Binder design against a Vibrio DUF3293 domain-containing protein

A tryptophan in one of the target's loops is the most distinctive residue of this site. Nearby lie further loops rich in polar side chains and a helix close to the start of the chain. The target is a DUF3293 domain-containing protein from Vibrio, possibly just one domain of it, and the binder is a helical miniprotein of 71 residues. All structures here are models, so every effect on binding is a prediction rather than a measurement.

Target sequence: MVIEQTLWDAYKAIFFFVDKKLSFSQFCVITAWNPNSIRCSVHKNKSANKALENDLLQYRYESILAGSRDKMWTEESYAVVLSRLDSTKLAKKYRQNAIYYVQNDRIYLIPCVDCGRAEIQIGRFSQRVIDLRYGKK

Starting binder: NAAEREAGRKSFILAALASVLGYRGPLEDPFIRQFVRTGRRLVRRLERSPNPALRREARRVLRRLSRVARQ

Computed backbone of the complex, before any changes:
Amino acid sequence: MVIEQTLWDAYKAIFFFVDKKLSFSQFCVITAWNPNSIRCSVHKNKSANKALENDLLQYRYESILAGSRDKMWTEESYAVVLSRLDSTKLAKKYRQNAIYYVQNDRIYLIPCVDCGRAEIQIGRFSQRVIDLRYGKK
Amino acid sequence: NAAEREAGRKSFILAALASVLGYRGPLEDPFIRQFVRTGRRLVRRLERSPNPALRREARRVLRRLSRVARQ
């Protein structure tokens, strides 16, 4: 399946929201919300994330949000200490087209399907993360 | 079916785009500017979608795009 350009562009425009500083610096960001990037009800999405969270119990992870800068569109997600390979295997299980991988403060958008897209660095996590405890200014 | 999946993907993109356009701060990030640019083309196409929910979503986004363009 080919991921259309507008969808791929949407993935590149991501922001992350935390309510505490993460205690780890190399991790993936994964969700079970909206499989195949097809909008689902919140109820279905929360149920899918319960299944994902059960798969995460053996790892270090934290709940975070991923979404638009104004936070008006978000997906409940997890920051998880996993290898790149294990991250993509887990994302495929939950029908995610791509994941984010953070290493050395850089965000890599990694395709998880055979979609004609290549992995790309989309900026720095420190510039894409918003700490909800402090708000704006 | 395939039509429902396609409509769901378009709704995902429109929701993300509407949220980006609702942010009143500067759009300094080049990836965000790229998303807005390619999203404008999609919105104009979806305004003529046979799917009434997609037309409504697209018109909401288009009104925001028109306001930004006048600024």

Each mutant is made from the best design so far and compared with it. Replacements are always in the binder.

1. Binder F12, in helix 1, packs against target L7, N34, S37 and W73. Does F12V hurt binding? Prediction: Yes, it hurts binding. The mutant cannot be placed on the target with confidence. Valine is still hydrophobic, but probably too short to span the surface that the ring covers. F12 stays.

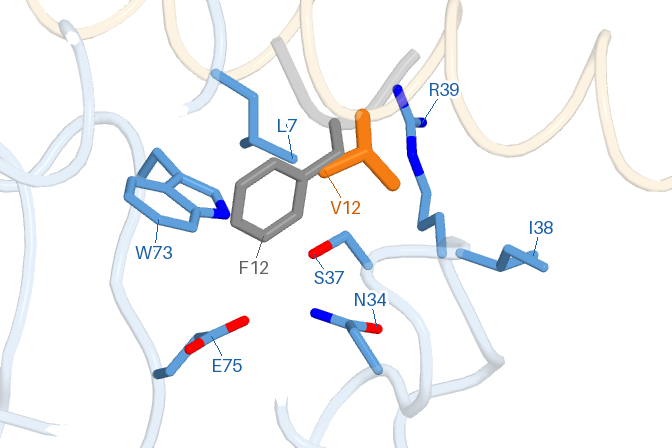
F12V beside target L7, N34, S37 and W73, with the old side chain in gray, the new one in orange and target residues in blue. In every panel, a dashed line is a polar contact in that particular model; only those that persist from model to model count as bonds in the text.

2. Binder L42, in helix 2, rests on target T6. Would L42G tighten or loosen the grip on the target? Prediction: Loosen it. The model no longer settles on a reliable pose. Glycine has no side chain to cover T6 and also favors helices poorly, so lost packing and a less stable helix are both plausible causes. L42 stays.

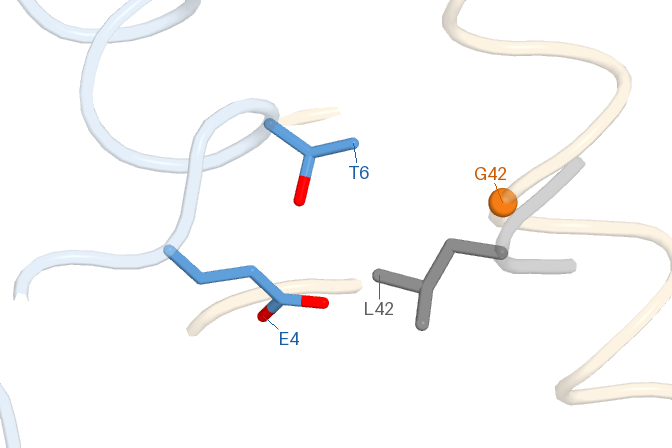
L42G with target E4 and T6.

3. Binder V20, in helix 1, only grazes target S68, and binder Q34, in helix 2, has little contact with target D9. Hypothetically, would V20T with Q34R make the binder worse or better at binding? Prediction: Better. T20 remains at the margin, while R34 packs against D9 and forms a salt bridge with it, despite the like charge of target K12 nearby. The new charge pair is the likelier explanation, though neither replacement is tested alone. Both are carried forward.

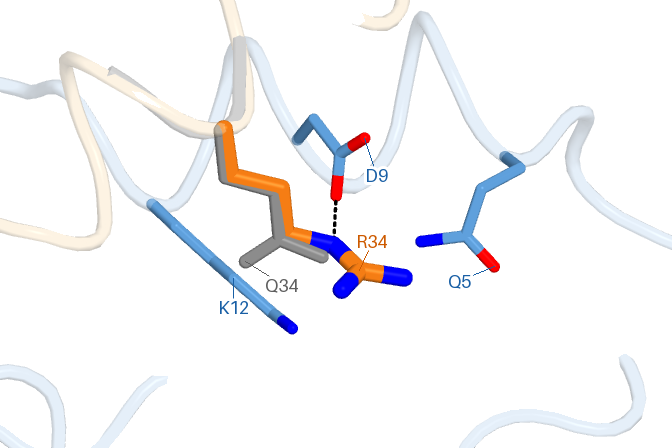
Q34R with target Q5, D9 and K12.

4. The ring of binder F12 lies among target L7, N34, S37 and W73. Does F12N weaken the interaction? Prediction: Yes, it weakens it greatly. No dependable arrangement of the complex emerges. Asparagine is both smaller and polar, a poor partner for leucine and tryptophan. Together with the valine result, this suggests that the position needs bulk as well as hydrophobicity. F12 is kept.

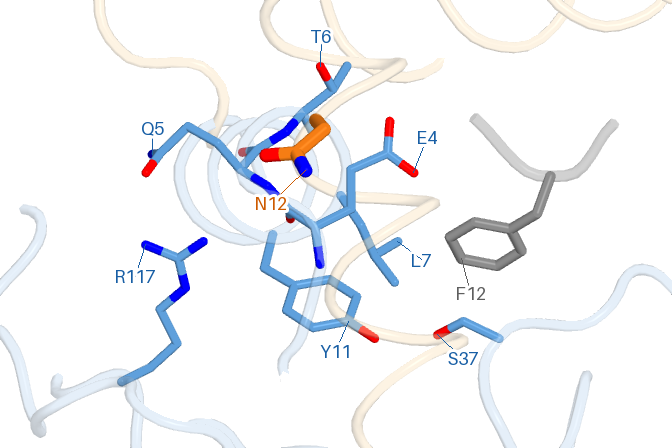
F12N laid onto the earlier design's pose, with target residues including L7, Y11 and S37.

5. Binder Y23, in the loop after helix 1, lies against target R69 and D70. Does Y23F compromise recognition of the target? Prediction: Yes, recognition is compromised. F23 touches the same residues, so the contacts do not explain the loss. Only the hydroxyl is gone, and a ring with a polar group may simply suit these charged neighbors better. Y23 remains.

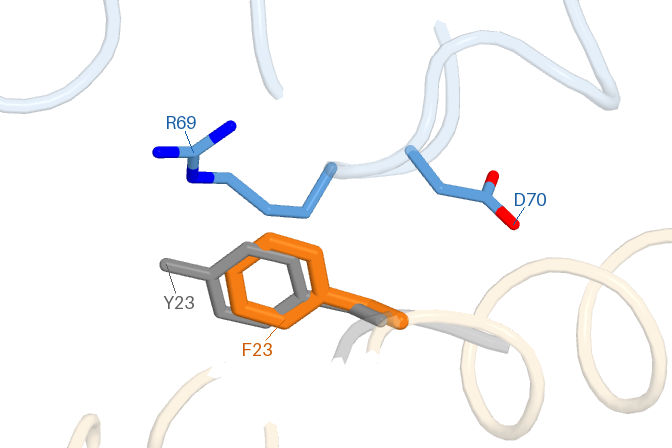
Y23F with target R69 and D70.

6. Does Y23L, at the same loop position beside target R69 and D70, hurt binding? Prediction: Yes, badly. The binder's placement becomes uncertain. Leucine lacks both the polar group and the flat aromatic face that can lie along an arginine, which may be why it fares worse than phenylalanine. The replacement is dropped.

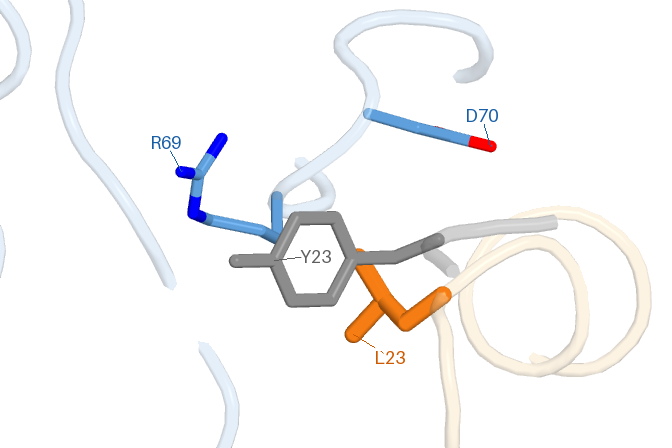
Y23L with target R69 and D70.

7. Binder K10, in helix 1, forms a salt bridge with target E4, and binder F35, in helix 2, covers T6, D9, A10 and A13 on the target's helix. Would K10M with F35L tighten or loosen the grip? Prediction: Loosen it considerably. The model gives no trustworthy pose. Methionine cannot make the salt bridge, and leucine offers less surface to lay over the small alanines. Either could be responsible, and neither is kept.

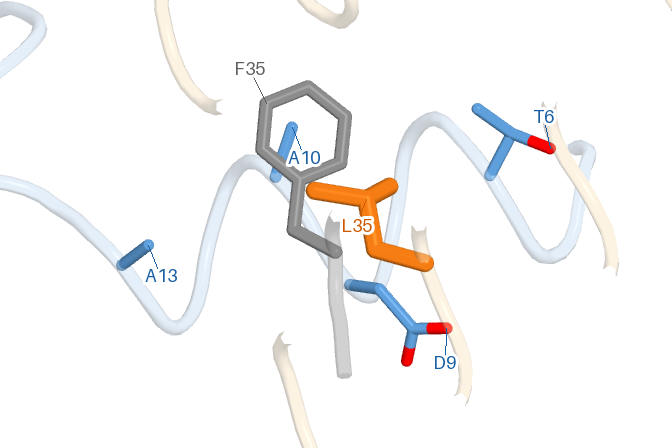
F35L with target T6, D9, A10 and A13.

8. Binder F31, in helix 2, packs against target K12 and the strand residues I120 and I122. Hypothetically, would F31V make binding worse or better? Prediction: Worse. V31 still touches K12 but no longer reaches either isoleucine. The loss of this hydrophobic packing is the likely cost of the shorter side chain. F31 stays.

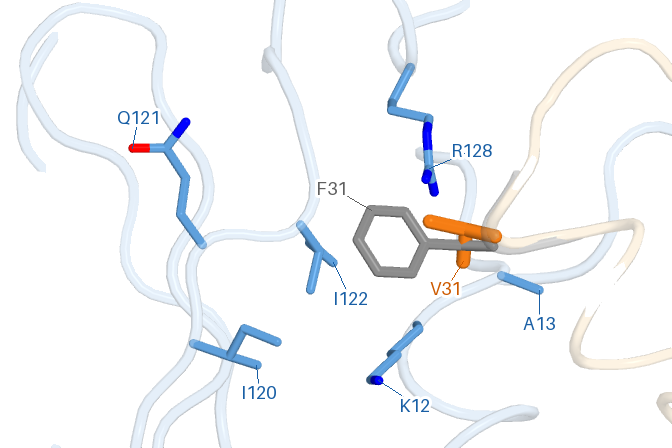
F31V with target K12, I120 and I122 among the surrounding residues.

9. Binder S19, in helix 1, hydrogen-bonds to target S68 and D70 and to the backbone of target W73. Does S19Q weaken the interaction? Prediction: Yes, severely. The mutant has no convincing position on the target. Glutamine can also form hydrogen bonds, but it is much longer and probably cannot fit where the helix runs so close to this loop. It is not carried forward.

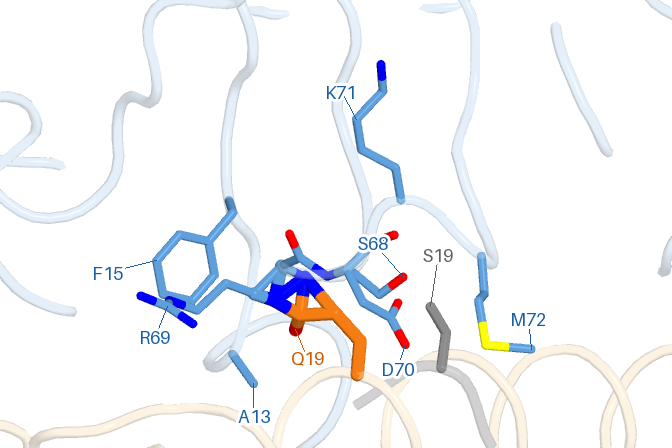
S19Q with target residues including S68, R69, D70 and M72.

10. Binder F35 lies over target T6, D9, A10 and A13, while binder E57, in helix 3, forms a salt bridge with target R39. Does F35D with E57A compromise recognition? Prediction: Yes, recognition is heavily compromised. The model cannot dock this mutant reliably. Aspartate would put a negative charge on a largely nonpolar patch beside target D9, and alanine cannot pair with R39. Their separate effects are unknown, and both are dropped.

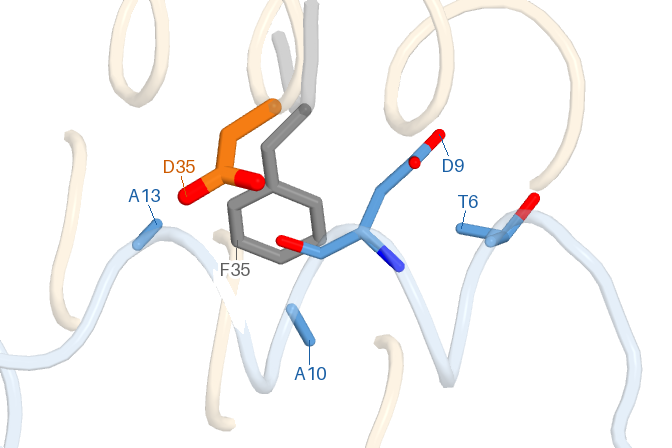
F35D laid onto the earlier design's pose, with target T6, D9, A10 and A13.

11. Binder Y23 rests on target R69 and D70, and binder R34 pairs with target D9 close to target K12. Does Y23Q with R34L hurt binding? Prediction: Yes, it hurts a great deal. The pose becomes unreliable. The mutant gives up an aromatic ring and a positive charge together. The Y23L result suggests that losing the ring could be enough, but it does not clear R34L. Neither replacement stays.

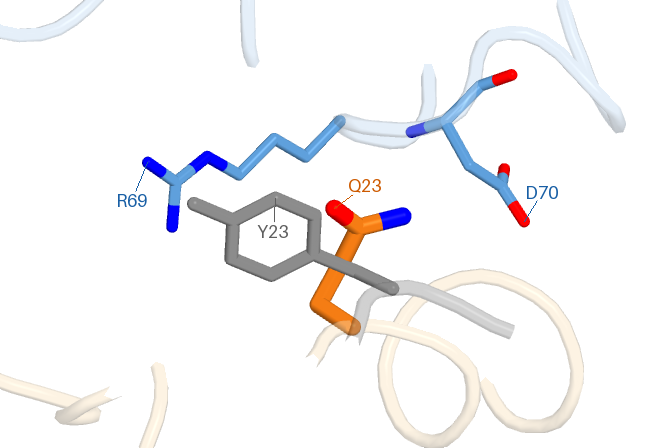
Y23Q with target R69 and D70.

12. Binder A15, in helix 1, brushes target R39 and W73, and binder F31 contacts target K12, I120 and I122. Would A15S with F31V tighten or loosen the grip? Prediction: Loosen it. S15 is as peripheral as the alanine, V31 again loses the isoleucines, and the hydrogen bond from binder S19 to target D70 disappears. F31V alone gives a similar result, so it probably accounts for most of the loss. The pair is set aside.

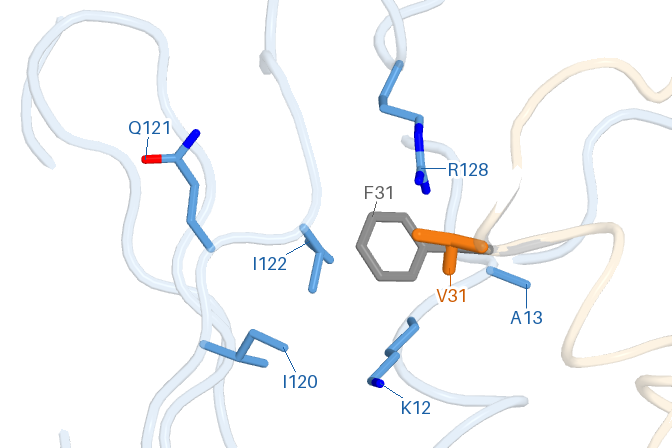
F31V with nearby target residues, including K12, I120 and I122.

13. Binder T38, in helix 2, hydrogen-bonds to target D9. Hypothetically, would T38S make the binder worse or better at binding? Prediction: Better. S38 keeps that bond, packs against target T6 and adds a hydrogen bond from its own backbone to T6. Removing the methyl group while keeping the hydroxyl may let the helices sit closer. T38S joins the best design so far.

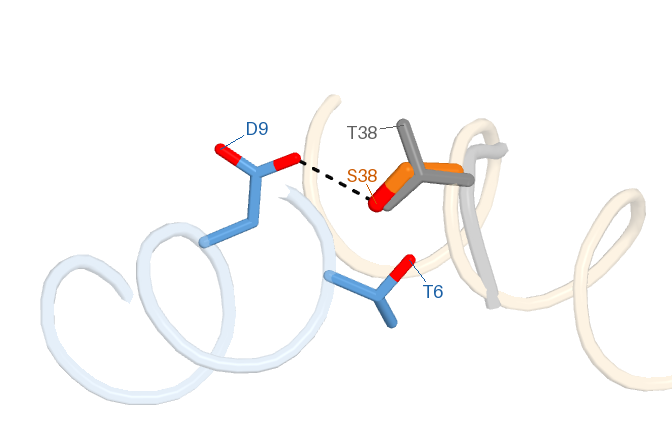
T38S with target T6 and D9.

14. In helix 1, binder I13 packs against target E4, T6 and L7, and binder A15 lightly touches target R39 and W73. Does I13L with A15M weaken the interaction? Prediction: Yes, it weakens it sharply. The model is unsure where the binder sits. Methionine may crowd the space beside W73, or leucine's different branching may spoil the fit at L7; this mutant cannot distinguish the two. Both original residues stay.

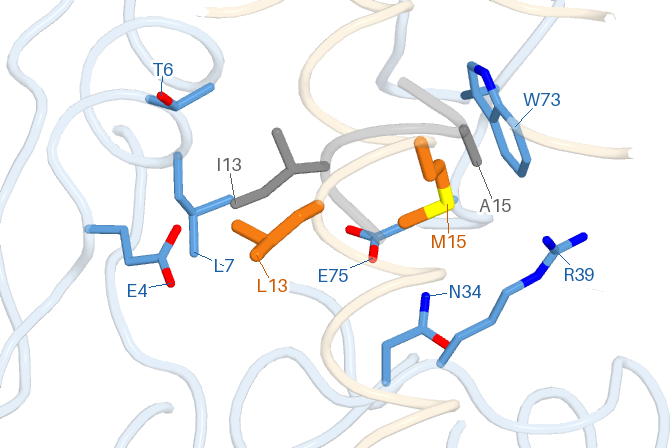
I13L and A15M with target residues including E4, T6, L7, R39 and W73.

15. In helix 2, binder I32 packs against target F15, and binder G39 just meets target T6. Does I32Y with G39N compromise recognition? Prediction: Yes, to a large degree. No well-defined complex results. Both replacements add bulk and polarity to the face that meets the target, so crowding is plausible at either position. Neither is retained.

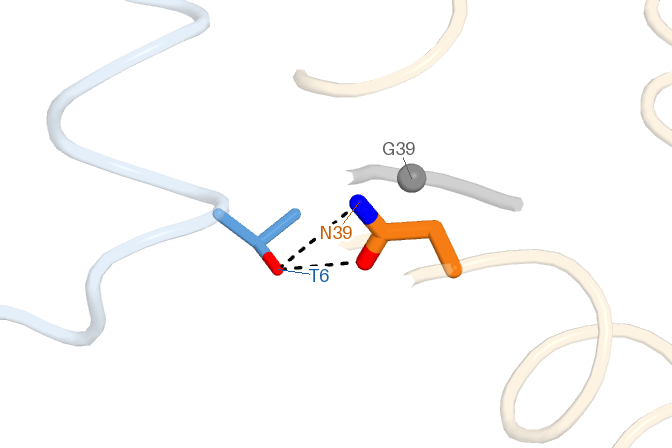
G39N with target T6.

16. Binder Y23 contacts target R69 and D70, and binder R34 forms a salt bridge with target D9 near target K12. Does Y23W with R34K hurt binding? Prediction: No, binding is essentially unchanged. W23 and K34 make the same contacts as their predecessors, although binder S11 loses its hydrogen bond to target R39. An aromatic ring with a polar group and a positive charge are both preserved, which may explain the tolerance. With no clear gain, Y23 and R34 stay.

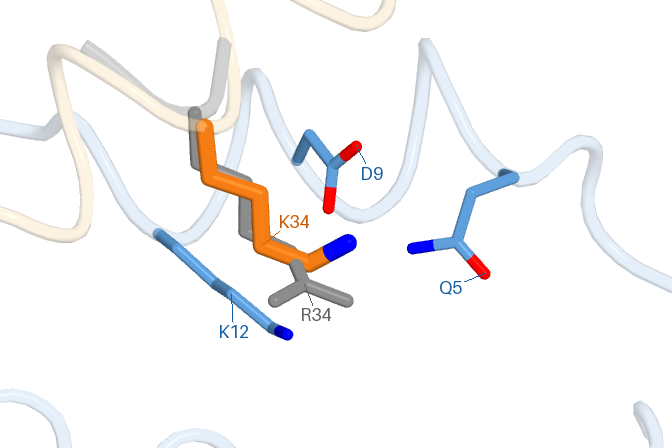
R34K with target Q5, D9 and K12.

17. Binder S19 hydrogen-bonds to target S68, D70 and the W73 backbone, and packs against target M72 and W73. Would S19G tighten or loosen the grip? Prediction: Tighten it. G19 only skims target S68, R69 and D70, and binder Y23 loses contact with D70. In exchange, binder F12 reaches target E75 and binder A15 packs against W73. Removing the side chain seems to let helix 1 settle closer. Given the glutamine result, space here probably matters more than hydrogen bonds. S19G is carried forward.

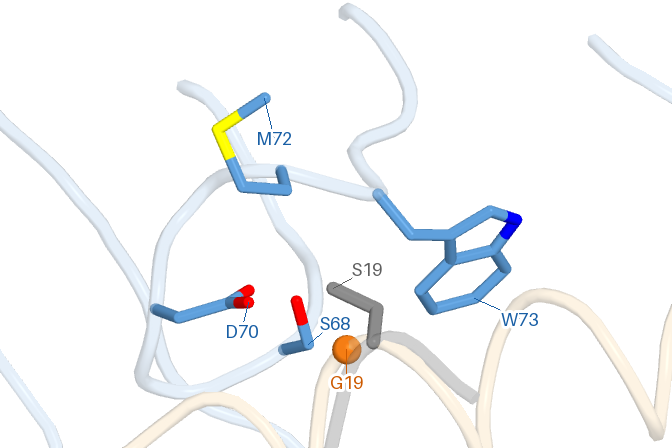
S19G with target S68, D70, M72 and W73.

18. Binder F31 lies against target K12, I120 and I122. Hypothetically, would F31Y make binding worse or better? Prediction: Neither better nor worse. Y31 keeps the packing and adds a hydrogen bond to the backbone of target Q121. That bond may only repay the cost of taking the hydroxyl away from water. F31 is kept.

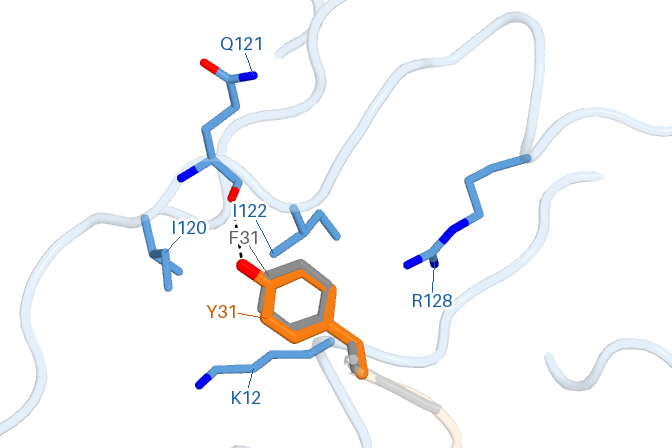
F31Y with target K12, I120, Q121, I122 and R128.

The best design overall is mutant 17, which carries S19G, V20T, Q34R and T38S. It is predicted to bind far better than the starting design, and its interface is modeled with confidence.

Final binder: NAAEREAGRKSFILAALAGTLGYRGPLEDPFIRRFVRSGRRLVRRLERSPNPALRREARRVLRRLSRVARQ

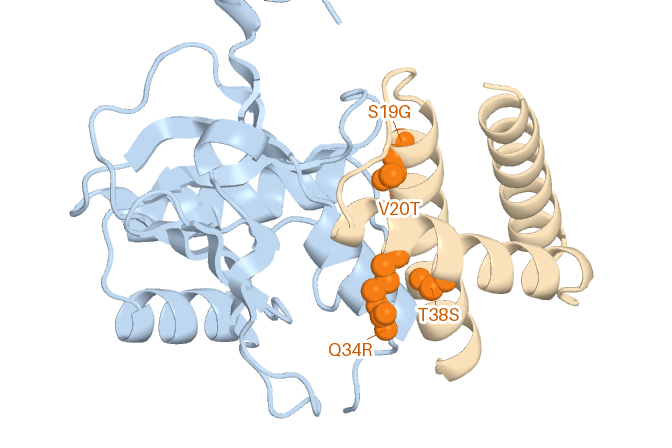
The whole final complex, with the target in pale blue, the binder in pale orange and side chains that differ from the start as orange spheres.

For this target, the predictions favor large hydrophobic side chains at the main packing sites: binder F12 against target L7 and W73, phenylalanine or tyrosine at binder 31 reaching target I120 and I122, and binder L42 over target T6. Binder 23, beside target R69, seems to need an aromatic ring with a polar group, as in tyrosine or perhaps tryptophan. Binder I13, I32 and F35 also appear worth keeping, though they are changed only alongside other positions.

Where the chains come close, the predictions favor small residues: glycine at binder 19, serine at 38, and probably alanine at 15 and glycine at 39. A positive side chain at binder 34 appears to suit target D9. The final model also pairs binder K10, D29 and E57 with target E4, R128 and R39, respectively, but none of these salt bridges is tested alone. The predictions argue against shrinking the aromatic residues, adding bulk at the tight spots, or assuming that an extra hydrogen bond must improve binding.